The target is a DUF4348 domain-containing protein from Flavobacterium.

Target sequence, numbered along the chain shown: MKKYFLMFFVLIASLSSASYAQNTKTTVEDFNIFFDKFNSDSKFQVSRVIFPLKYQVNNEDFELTDYTMSKDKYKVLTLNRKSDEKYLKRTLSIKKHKATLQQRGLDNGIYVDYIFELKDNKWFLKTWIDQST

Starting nanobody, also numbered sequentially rather than by an antibody scheme: QVQLQESGGGLVQAGGSLRLSCTTSGLDFSRAILSWFRQAPGEEREFVGAILRGGGGTDYADSVKGRFTISRDNAKNTFYLQMNSLKTEDTAVYYCAAGRLPYFRRVSDLDYWGQGTQVTVSS

Predicted complex (target, then binder):
Amino acid sequence: MKKYFLMFFVLIASLSSASYAQNTKTTVEDFNIFFDKFNSDSKFQVSRVIFPLKYQVNNEDFELTDYTMSKDKYKVLTLNRKSDEKYLKRTLSIKKHKATLQQRGLDNGIYVDYIFELKDNKWFLKTWIDQST
Amino acid sequence: QVQLQESGGGLVQAGGSLRLSCTTSGLDFSRAILSWFRQAPGEEREFVGAILRGGGGTDYADSVKGRFTISRDNAKNTFYLQMNSLKTEDTAVYYCAAGRLPYFRRVSDLDYWGQGTQVTVSS
Repeated sequence: MKKYFLMFFVLIASLSSASYAQNTKTTVEDFNIFFDKFNSDSKFQVSRVIFPLKYQVNNEDFELTDYTMSKDKYKVLTLNRKSDEKYLKRTLSIKKHKATLQQRGLDNGIYVDYIFELKDNKWFLKTWIDQST
Repeated sequence: QVQLQESGGGLVQAGGSLRLSCTTSGLDFSRAILSWFRQAPGEEREFVGAILRGGGGTDYADSVKGRFTISRDNAKNTFYLQMNSLKTEDTAVYYCAAGRLPYFRRVSDLDYWGQGTQVTVSS
């Protein structure tokens, strides 16, 4: 009786541990669910930016110049506002480890790529490249 | 210390023209995105138009397209709002604003603001 009871208890504990570990380690975050939360929750957004944030912007000679931004200087973004579609078009490309949101002006010079990276099954804003004129 | 100062507001008859200026200091002017907003009494501040880096790209609210033109003078660190064919509905306090991100249509998109200048269009 004690031998079978101990074997049964160990089996239950092992299954519970395996199930917990599998749920926490194998779940890849869905980009669309991430992106919705990223744009609606400012604390969540800041937790998903790689700091110091490295980004590029055109100078007056149309050469890309490198910049960095510390966490305390970061301005929260909203990259899914419907009202912005009056003046820009968005194109989202989702790949296994990288997602790119392209923003292109309709009647203006907006030209920006926002680049997201999958790290440890979670999405992060890695950089953006602003070639707007 | 970034500063923006509007000038050129005043009283004008409907159908008339007015040019507003926004003089800036402490700003990397060539890299700024520059916007005009306006606020009528009892209304929220609304977007009028913007000029992007390099001075080639502009964007306007539908209510002012074809009547208003934004330009910039990098040598003077100044940008302008030329308002033509003015209507009584254009009566408002006009604000200039500046930001570095390519978002410019909402108040929250801009980092720096002027004090405003009154434009009154009489019938």

Every structure and every effect on binding described here was computed, not measured.

### Mutant 1: Arg100, Tyr103, Ser108

Against the reference, here the starting nanobody, Arg100 to Lys, Tyr103 to Thr and Ser108 to Ala together were predicted to leave a poorer binder, so the reference stayed. All three sit in CDR3. Tyr103 had lain against the target's Leu79 and Gln103, with a hydrogen bond to Gln103, and the backbone of Ser108 had bonded to Lys75. The mutant's own contacts could not be modelled reliably. Thr is smaller than Tyr and has no ring, which may have cost contact.

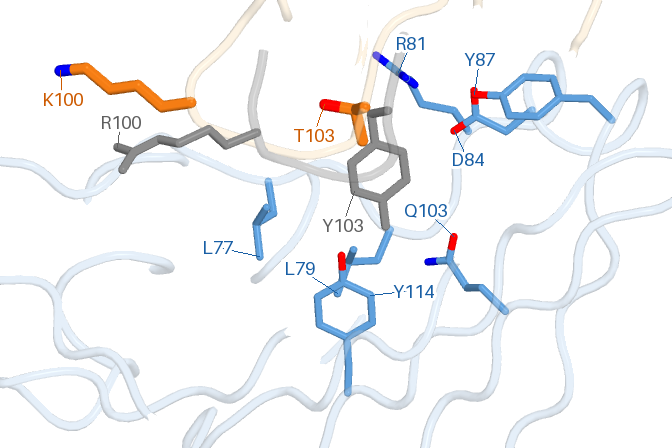
Tyr103 to Thr and Arg100 to Lys, laid onto the earlier pose, near target Leu79, Arg81 and Gln103; old side chains gray, new ones orange, target residues blue. These views use one predicted model apiece and draw its polar contacts as dashes; the text follows the consensus of the predictions, so the two can differ.

### Mutant 2: Phe104, Asp109

The CDR3 mutations Phe104 to Asn and Asp109 to His gave a predicted affinity decreased relative to the reference, which was kept. Phe104 had rested on the target's Tyr87 and Ile110. Asp109 had formed a salt bridge with Arg81 and a backbone hydrogen bond to Lys75. The new contacts were uncertain, but His cannot supply the negative charge that faced Arg81, a likely part of the loss.

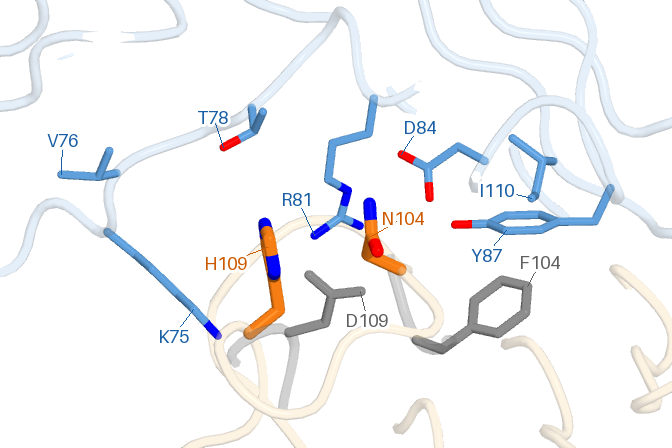
Phe104 to Asn and Asp109 to His, laid onto the earlier pose, near target Lys75, Arg81, Tyr87 and Ile110.

### Mutant 3: Leu101, Tyr103, Arg105

The Leu101 to Thr, Tyr103 to Phe and Arg105 to Ile mutant was dropped: it was predicted to bind the target worse. In the reference, these CDR3 residues met the target's Trp128 (Leu101), Leu79 and Gln103 (Tyr103), and Tyr87 (Arg105). No dependable contacts were available afterwards. Phe keeps the ring of Tyr but lacks its hydroxyl, so the hydrogen bond to Gln103 was probably lost; the other two mutations may matter as much.

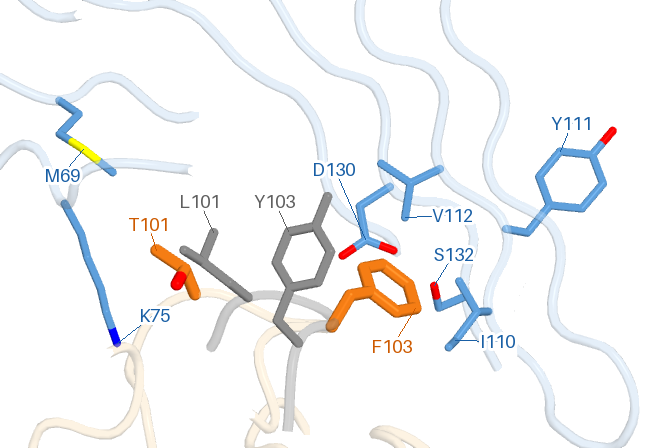
Tyr103 to Phe and Leu101 to Thr, laid onto the earlier pose, near target Met69, Lys75, Ile110 and Val112.

### Mutant 4: Asp59, Pro102, Leu110

Against the target, Asp59 to Gln in CDR2, with Pro102 to Leu and Leu110 to Met in CDR3, made for a worse binder by prediction. The reference was unchanged. Asp59 had touched the target's Tyr87, Pro102 had touched Val112, and Leu110 had made only slight contact with Lys75. With the mutant's contacts unresolved, the loss cannot be assigned to one position; the bulkier Leu102 may have fitted poorly.

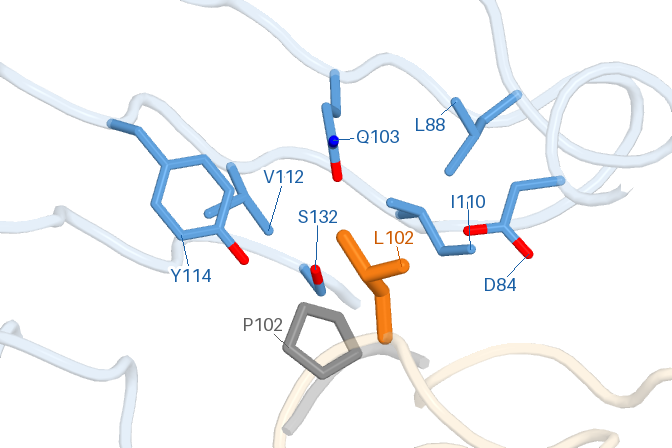
Pro102 to Leu near target Gln103, Ile110, Val112 and Tyr114.

### Mutant 5: Asp59, Asp111

Against the reference, Asp59 to Pro in CDR2 and Asp111 to Gly in CDR3 were predicted to leave a poorer binder, and neither was carried forward. Asp59 had contacted the target's Tyr87, while Asp111 had formed a salt bridge with Lys75. Gly has no side chain and cannot replace that charge pairing, a plausible contribution to the loss. The new contacts were not clear enough to separate the two effects.

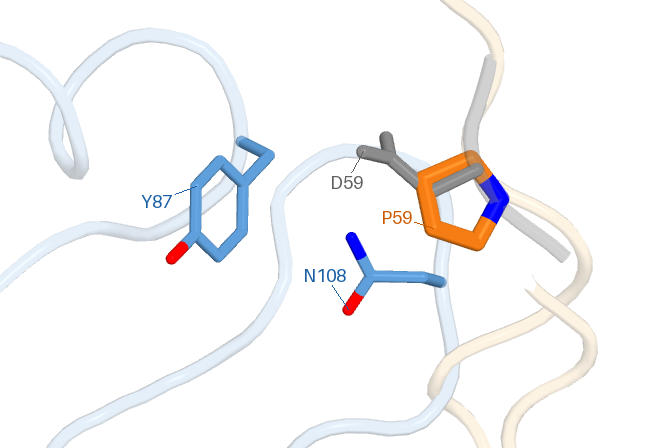
Asp59 to Pro, laid onto the earlier pose, near target Tyr87 and Asn108.

### Mutant 6: Tyr103, Asp109

With the CDR3 mutations Tyr103 to Trp and Asp109 to Val, predicted affinity decreased relative to the reference, which stayed in place. Tyr103 had bonded to the target's Gln103 and lain against Leu79; Asp109 had paired with Arg81. The replacement contacts were unreliable. Val is uncharged, so the salt bridge to Arg81 could not form, and that probably hurt, although the larger Trp could also have contributed.

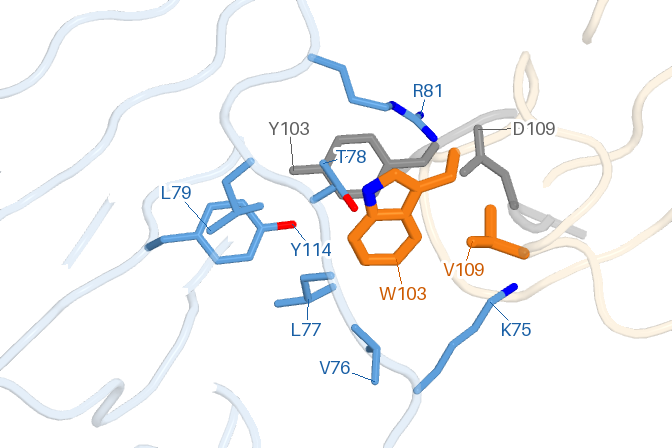
Tyr103 to Trp and Asp109 to Val, laid onto the earlier pose, near target Lys75, Leu79, Arg81 and Tyr114.

### Mutant 7: Tyr103

The Tyr103 to Ser mutant, a single change in CDR3, was dropped, with a prediction of worse binding. This isolated the position: Tyr103 had contacted the target's Leu79 and Gln103 and hydrogen-bonded to Gln103. Ser can still form hydrogen bonds, but it is much smaller, so lost contact area is the likelier explanation. The model did not settle where Ser would bind.

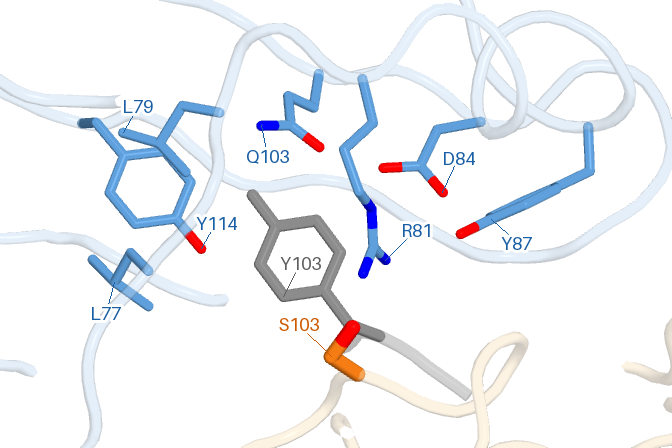
Tyr103 to Ser, laid onto the earlier pose, near target Leu79, Arg81, Asp84 and Gln103.

### Mutant 8: Gly57, Thr58, Arg105

Against the target, Gly57 to Thr and Thr58 to Ser in CDR2, with Arg105 to Glu in CDR3, made for a worse binder in the prediction. The reference remained. The two CDR2 residues had made only marginal contacts, with Gly109 and Thr133 and with Asp107 and Asn108 of the target; Arg105 had lain against Tyr87. Glu reverses the charge of Arg, which may have disturbed this region, but the three changes were not separated and their new contacts were unclear.

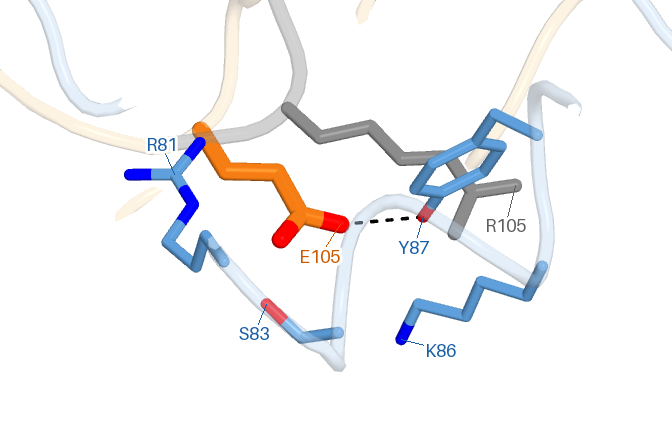
Arg105 to Glu near target Arg81, Ser83, Lys86 and Tyr87.

### Mutant 9: Arg106

Against the reference, Arg106 to His in CDR3 was predicted to leave a better binder, and it became the new reference. Arg106 had sat against the target's Arg81, placing two positive charges close together. His106 still touched Arg81, and now hydrogen-bonded to Arg81, Ser83 and Asp84. Easing the charge repulsion probably helped. Elsewhere, Arg31 moved its contact from Tyr67 to Asn58 and Asn59, and Asp59 lost Tyr87.

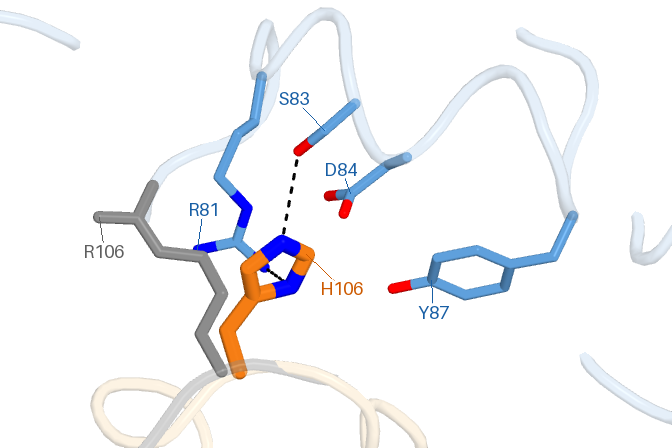
Arg106 to His near target Arg81, Ser83, Asp84 and Tyr87.

### Mutant 10: Arg31, Leu52, Tyr103

Arg31 to Phe in CDR1, Leu52 to Thr in CDR2 and Tyr103 to Lys in CDR3 gave a predicted affinity far below the reference's, so the His106 design stayed. Arg31's side chain had hydrogen-bonded to the backbone of the target's Asn58, Leu52 had touched Asn108, and Tyr103 had bonded to Gln103 and Tyr114. Phe31 cannot make a side-chain hydrogen bond, one possible cause among three, and the new contacts were indistinct.

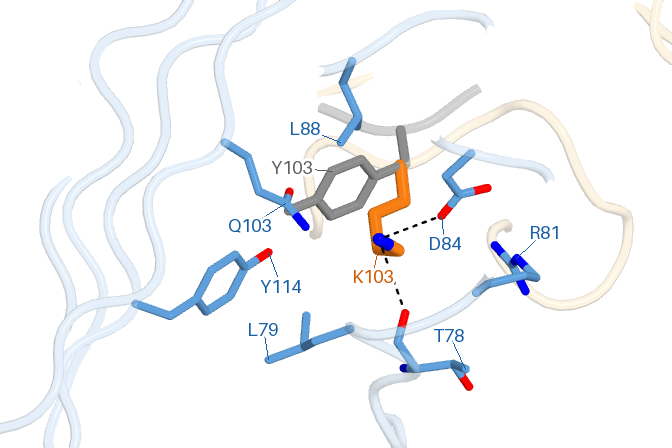
Tyr103 to Lys near target Leu79, Arg81, Asp84, Gln103 and Tyr114.

### Mutant 11: Gly57, Pro102

The Gly57 to Ser and Pro102 to Ala mutant was kept, being predicted to bind the target better. In CDR2, Gly57 had no steady contact, whereas the side chain of Ser57 hydrogen-bonded to the backbone of the target's Gly109. In CDR3, Pro102 had touched Val112, Asp130 and Ser132; Ala102 made only light contact with Ile110 and Val112. The new hydrogen bond may explain the gain, but the pair was not tested apart.

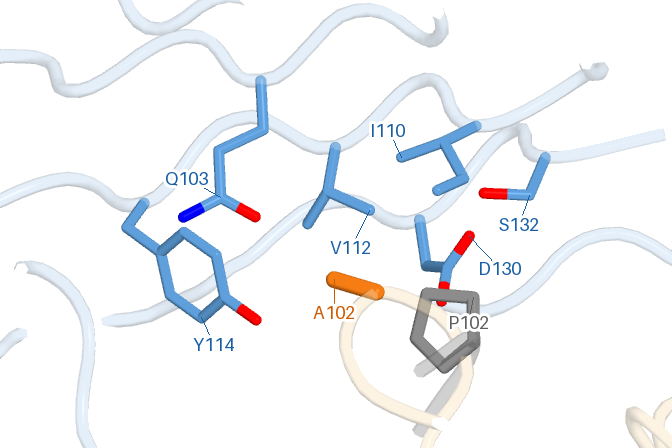
Pro102 to Ala near target Ile110, Val112, Asp130 and Ser132.

### Mutant 12: Ala32, Gly54, Tyr103

Against the target, Ala32 to Val in CDR1, Gly54 to Asn in CDR2 and Tyr103 to Ser in CDR3 made for a better binder by prediction, and all three joined the reference. Val32, like Ala32, made no steady contact. Asn54 hydrogen-bonded to Asn58 and to the backbone of Asn58 and Asn59. Ser103 gave up Tyr103's contacts with Leu79, Asp84 and Gln103 but bonded to Arg81. The polar Asn54 probably suits this polar patch. Ser103 had lost alone in the starting design, so its own share here is unknown.

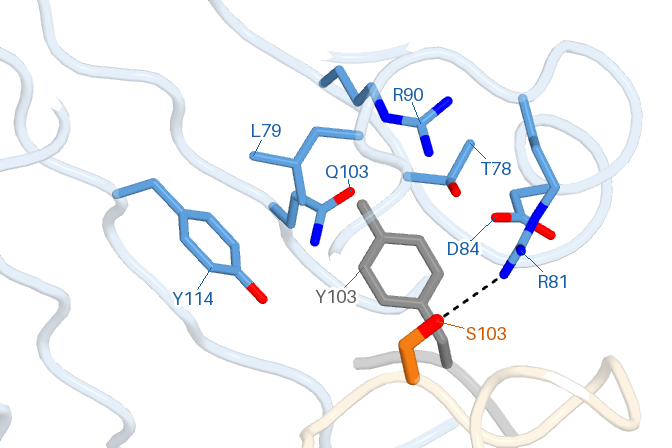
Tyr103 to Ser near target Leu79, Arg81, Asp84 and Gln103.

### Mutant 13: Ser30, Ser103, Leu110

Against the reference, Ser30 to Ile in CDR1, with Ser103 to Pro and Leu110 to Phe in CDR3, was predicted to leave a poorer binder, and was set aside. Ile30 lay against the target's Glu60. Pro103 touched Asp84 but lost the hydrogen bond to Arg81, which its side chain cannot make. Phe110 lost the backbone bond to Lys75. Asn54's hydrogen bonds also disappeared, although Arg53 gained some to Asn58, so the cause is shared or unclear.

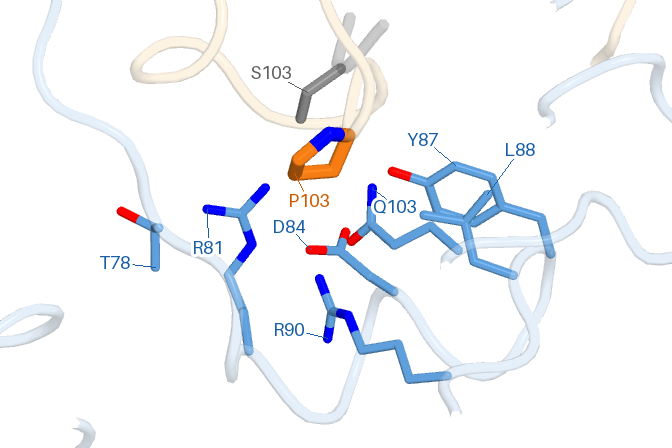
Ser103 to Pro near target Arg81, Asp84, Tyr87 and Gln103.

### Mutant 14: Ser57, Asp111

With Ser57 to Asp in CDR2 and Asp111 to His in CDR3, predicted affinity fell far below the reference, which was retained. Ser57 had bonded through its side chain to the backbone of the target's Gly109, and through its own backbone to that of Thr133. Asp111 had rested against Lys75. Losing a negative charge beside Lys75 may have hurt, but the mutant's contacts were too uncertain to divide the blame.

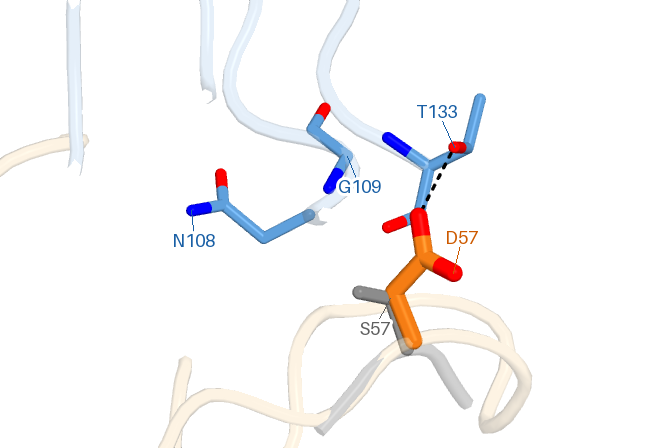
Ser57 to Asp near target Asn108, Gly109 and Thr133.

### Mutant 15: Leu101

The Leu101 to Trp mutant, a single CDR3 change, was dropped: predicted to bind the target worse. Leu101 had nestled against the target's Lys75, Leu77 and Trp128. Trp101 kept Lys75 and Trp128, and exchanged Leu77 for Met69. Since the number of neighbours hardly changed, the contacts do not fully explain the loss; the larger side chain may simply fit less well.

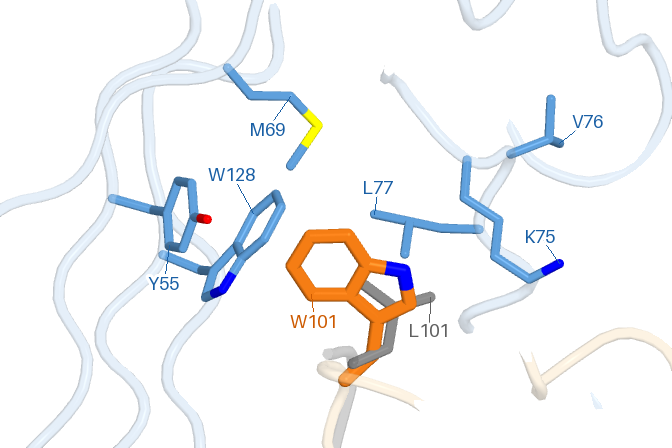
Leu101 to Trp near target Met69, Lys75, Leu77 and Trp128.

### Mutant 16: Leu52, Phe104, Asp111

Against the target, Leu52 to Ala in CDR2, with Phe104 to Trp and Asp111 to Val in CDR3, made for a far worse binder in the prediction. The reference held. Leu52 had covered the target's Gly109, Ile110 and Thr133, Phe104 had met Ile110, and Asp111 had met Lys75. Ala52 offers less hydrophobic surface, a possible factor, but no trustworthy new contacts were available to rank the three changes.

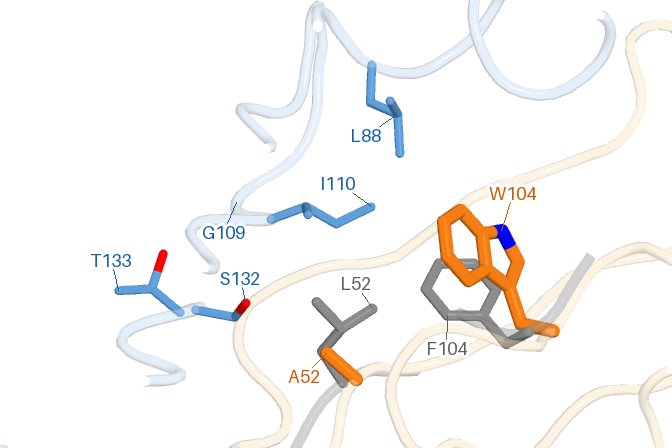
Leu52 to Ala and Phe104 to Trp near target Gly109, Ile110 and Thr133.

### Mutant 17: Asp109

Against the reference, Asp109 to Thr in CDR3 was predicted to leave a far poorer binder, and was not adopted. Asp109 had formed a salt bridge with the target's Arg81; Thr109 only grazed Lys75 and Val76. The backbone hydrogen bonds from Ser108 and Leu110 to Lys75 vanished too. As the only mutation, this points to the negative charge as the probable key.

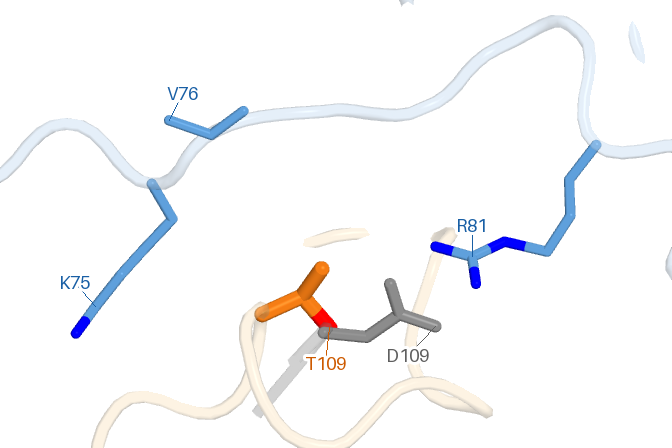
Asp109 to Thr near target Lys75, Val76 and Arg81.

### Mutant 18: Phe104

Phe104 to Gln in CDR3, tested alone, gave a predicted affinity decreased relative to the reference, which remained unchanged. Phe104 had sat against the target's Ile110; Gln104 made only faint contact with Ile110 and Tyr87, and Leu101 lost Trp128. A polar side chain is probably a poor substitute for an aromatic one beside Ile110.

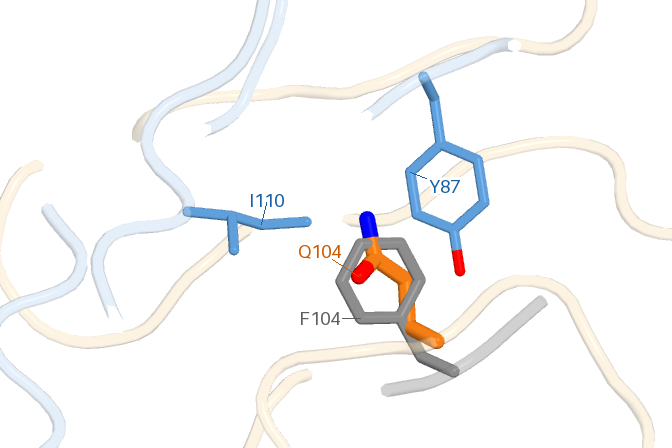
Phe104 to Gln near target Tyr87 and Ile110.

### What this target wants from a binder

The overall best was the design from mutant 12, carrying Val32, Asn54, Ser57, Ala102, Ser103 and His106, and predicted to bind far better than the start.

Final nanobody sequence: QVQLQESGGGLVQAGGSLRLSCTTSGLDFSRVILSWFRQAPGEEREFVGAILRNGGSTDYADSVKGRFTISRDNAKNTFYLQMNSLKTEDTAVYYCAAGRLASFRHVSDLDYWGQGTQVTVSS

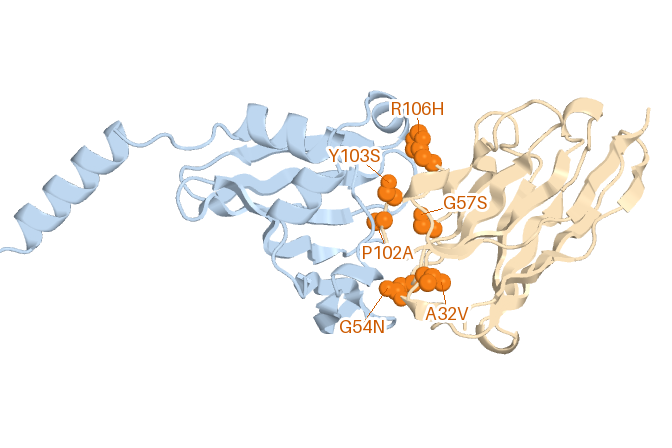
The whole final complex, target pale blue and binder pale orange, with the side chains that differ from the start as orange spheres.

The predictions favor a negative charge at 109, facing the target's Arg81: all three replacements lost, one of them alone. Asp111, near Lys75, looks similar, though it was never tested singly. At 106, His is favored over Arg, which crowds Arg81 with like charge.

Hydrophobic side chains suit 101 and 104. Leu101 outdid Trp in a direct test, and Phe104 outdid Gln. Leu52 also seems worth keeping against Gly109 and Ile110, though it was changed only in company.

Small or polar residues appear to suit CDR2 where it meets the target's backbone: Asn54 near Asn58 and Asn59, Ser57 near Gly109. Both arrived with other mutations, so their credit is provisional. Ala102 carries the same doubt.

Position 103 depends on its surroundings: Ser lost in the starting design, yet belonged to a later improvement. Retest such a position after its neighbours change, and avoid removing the charge at 109 or the hydrophobic contact at 104.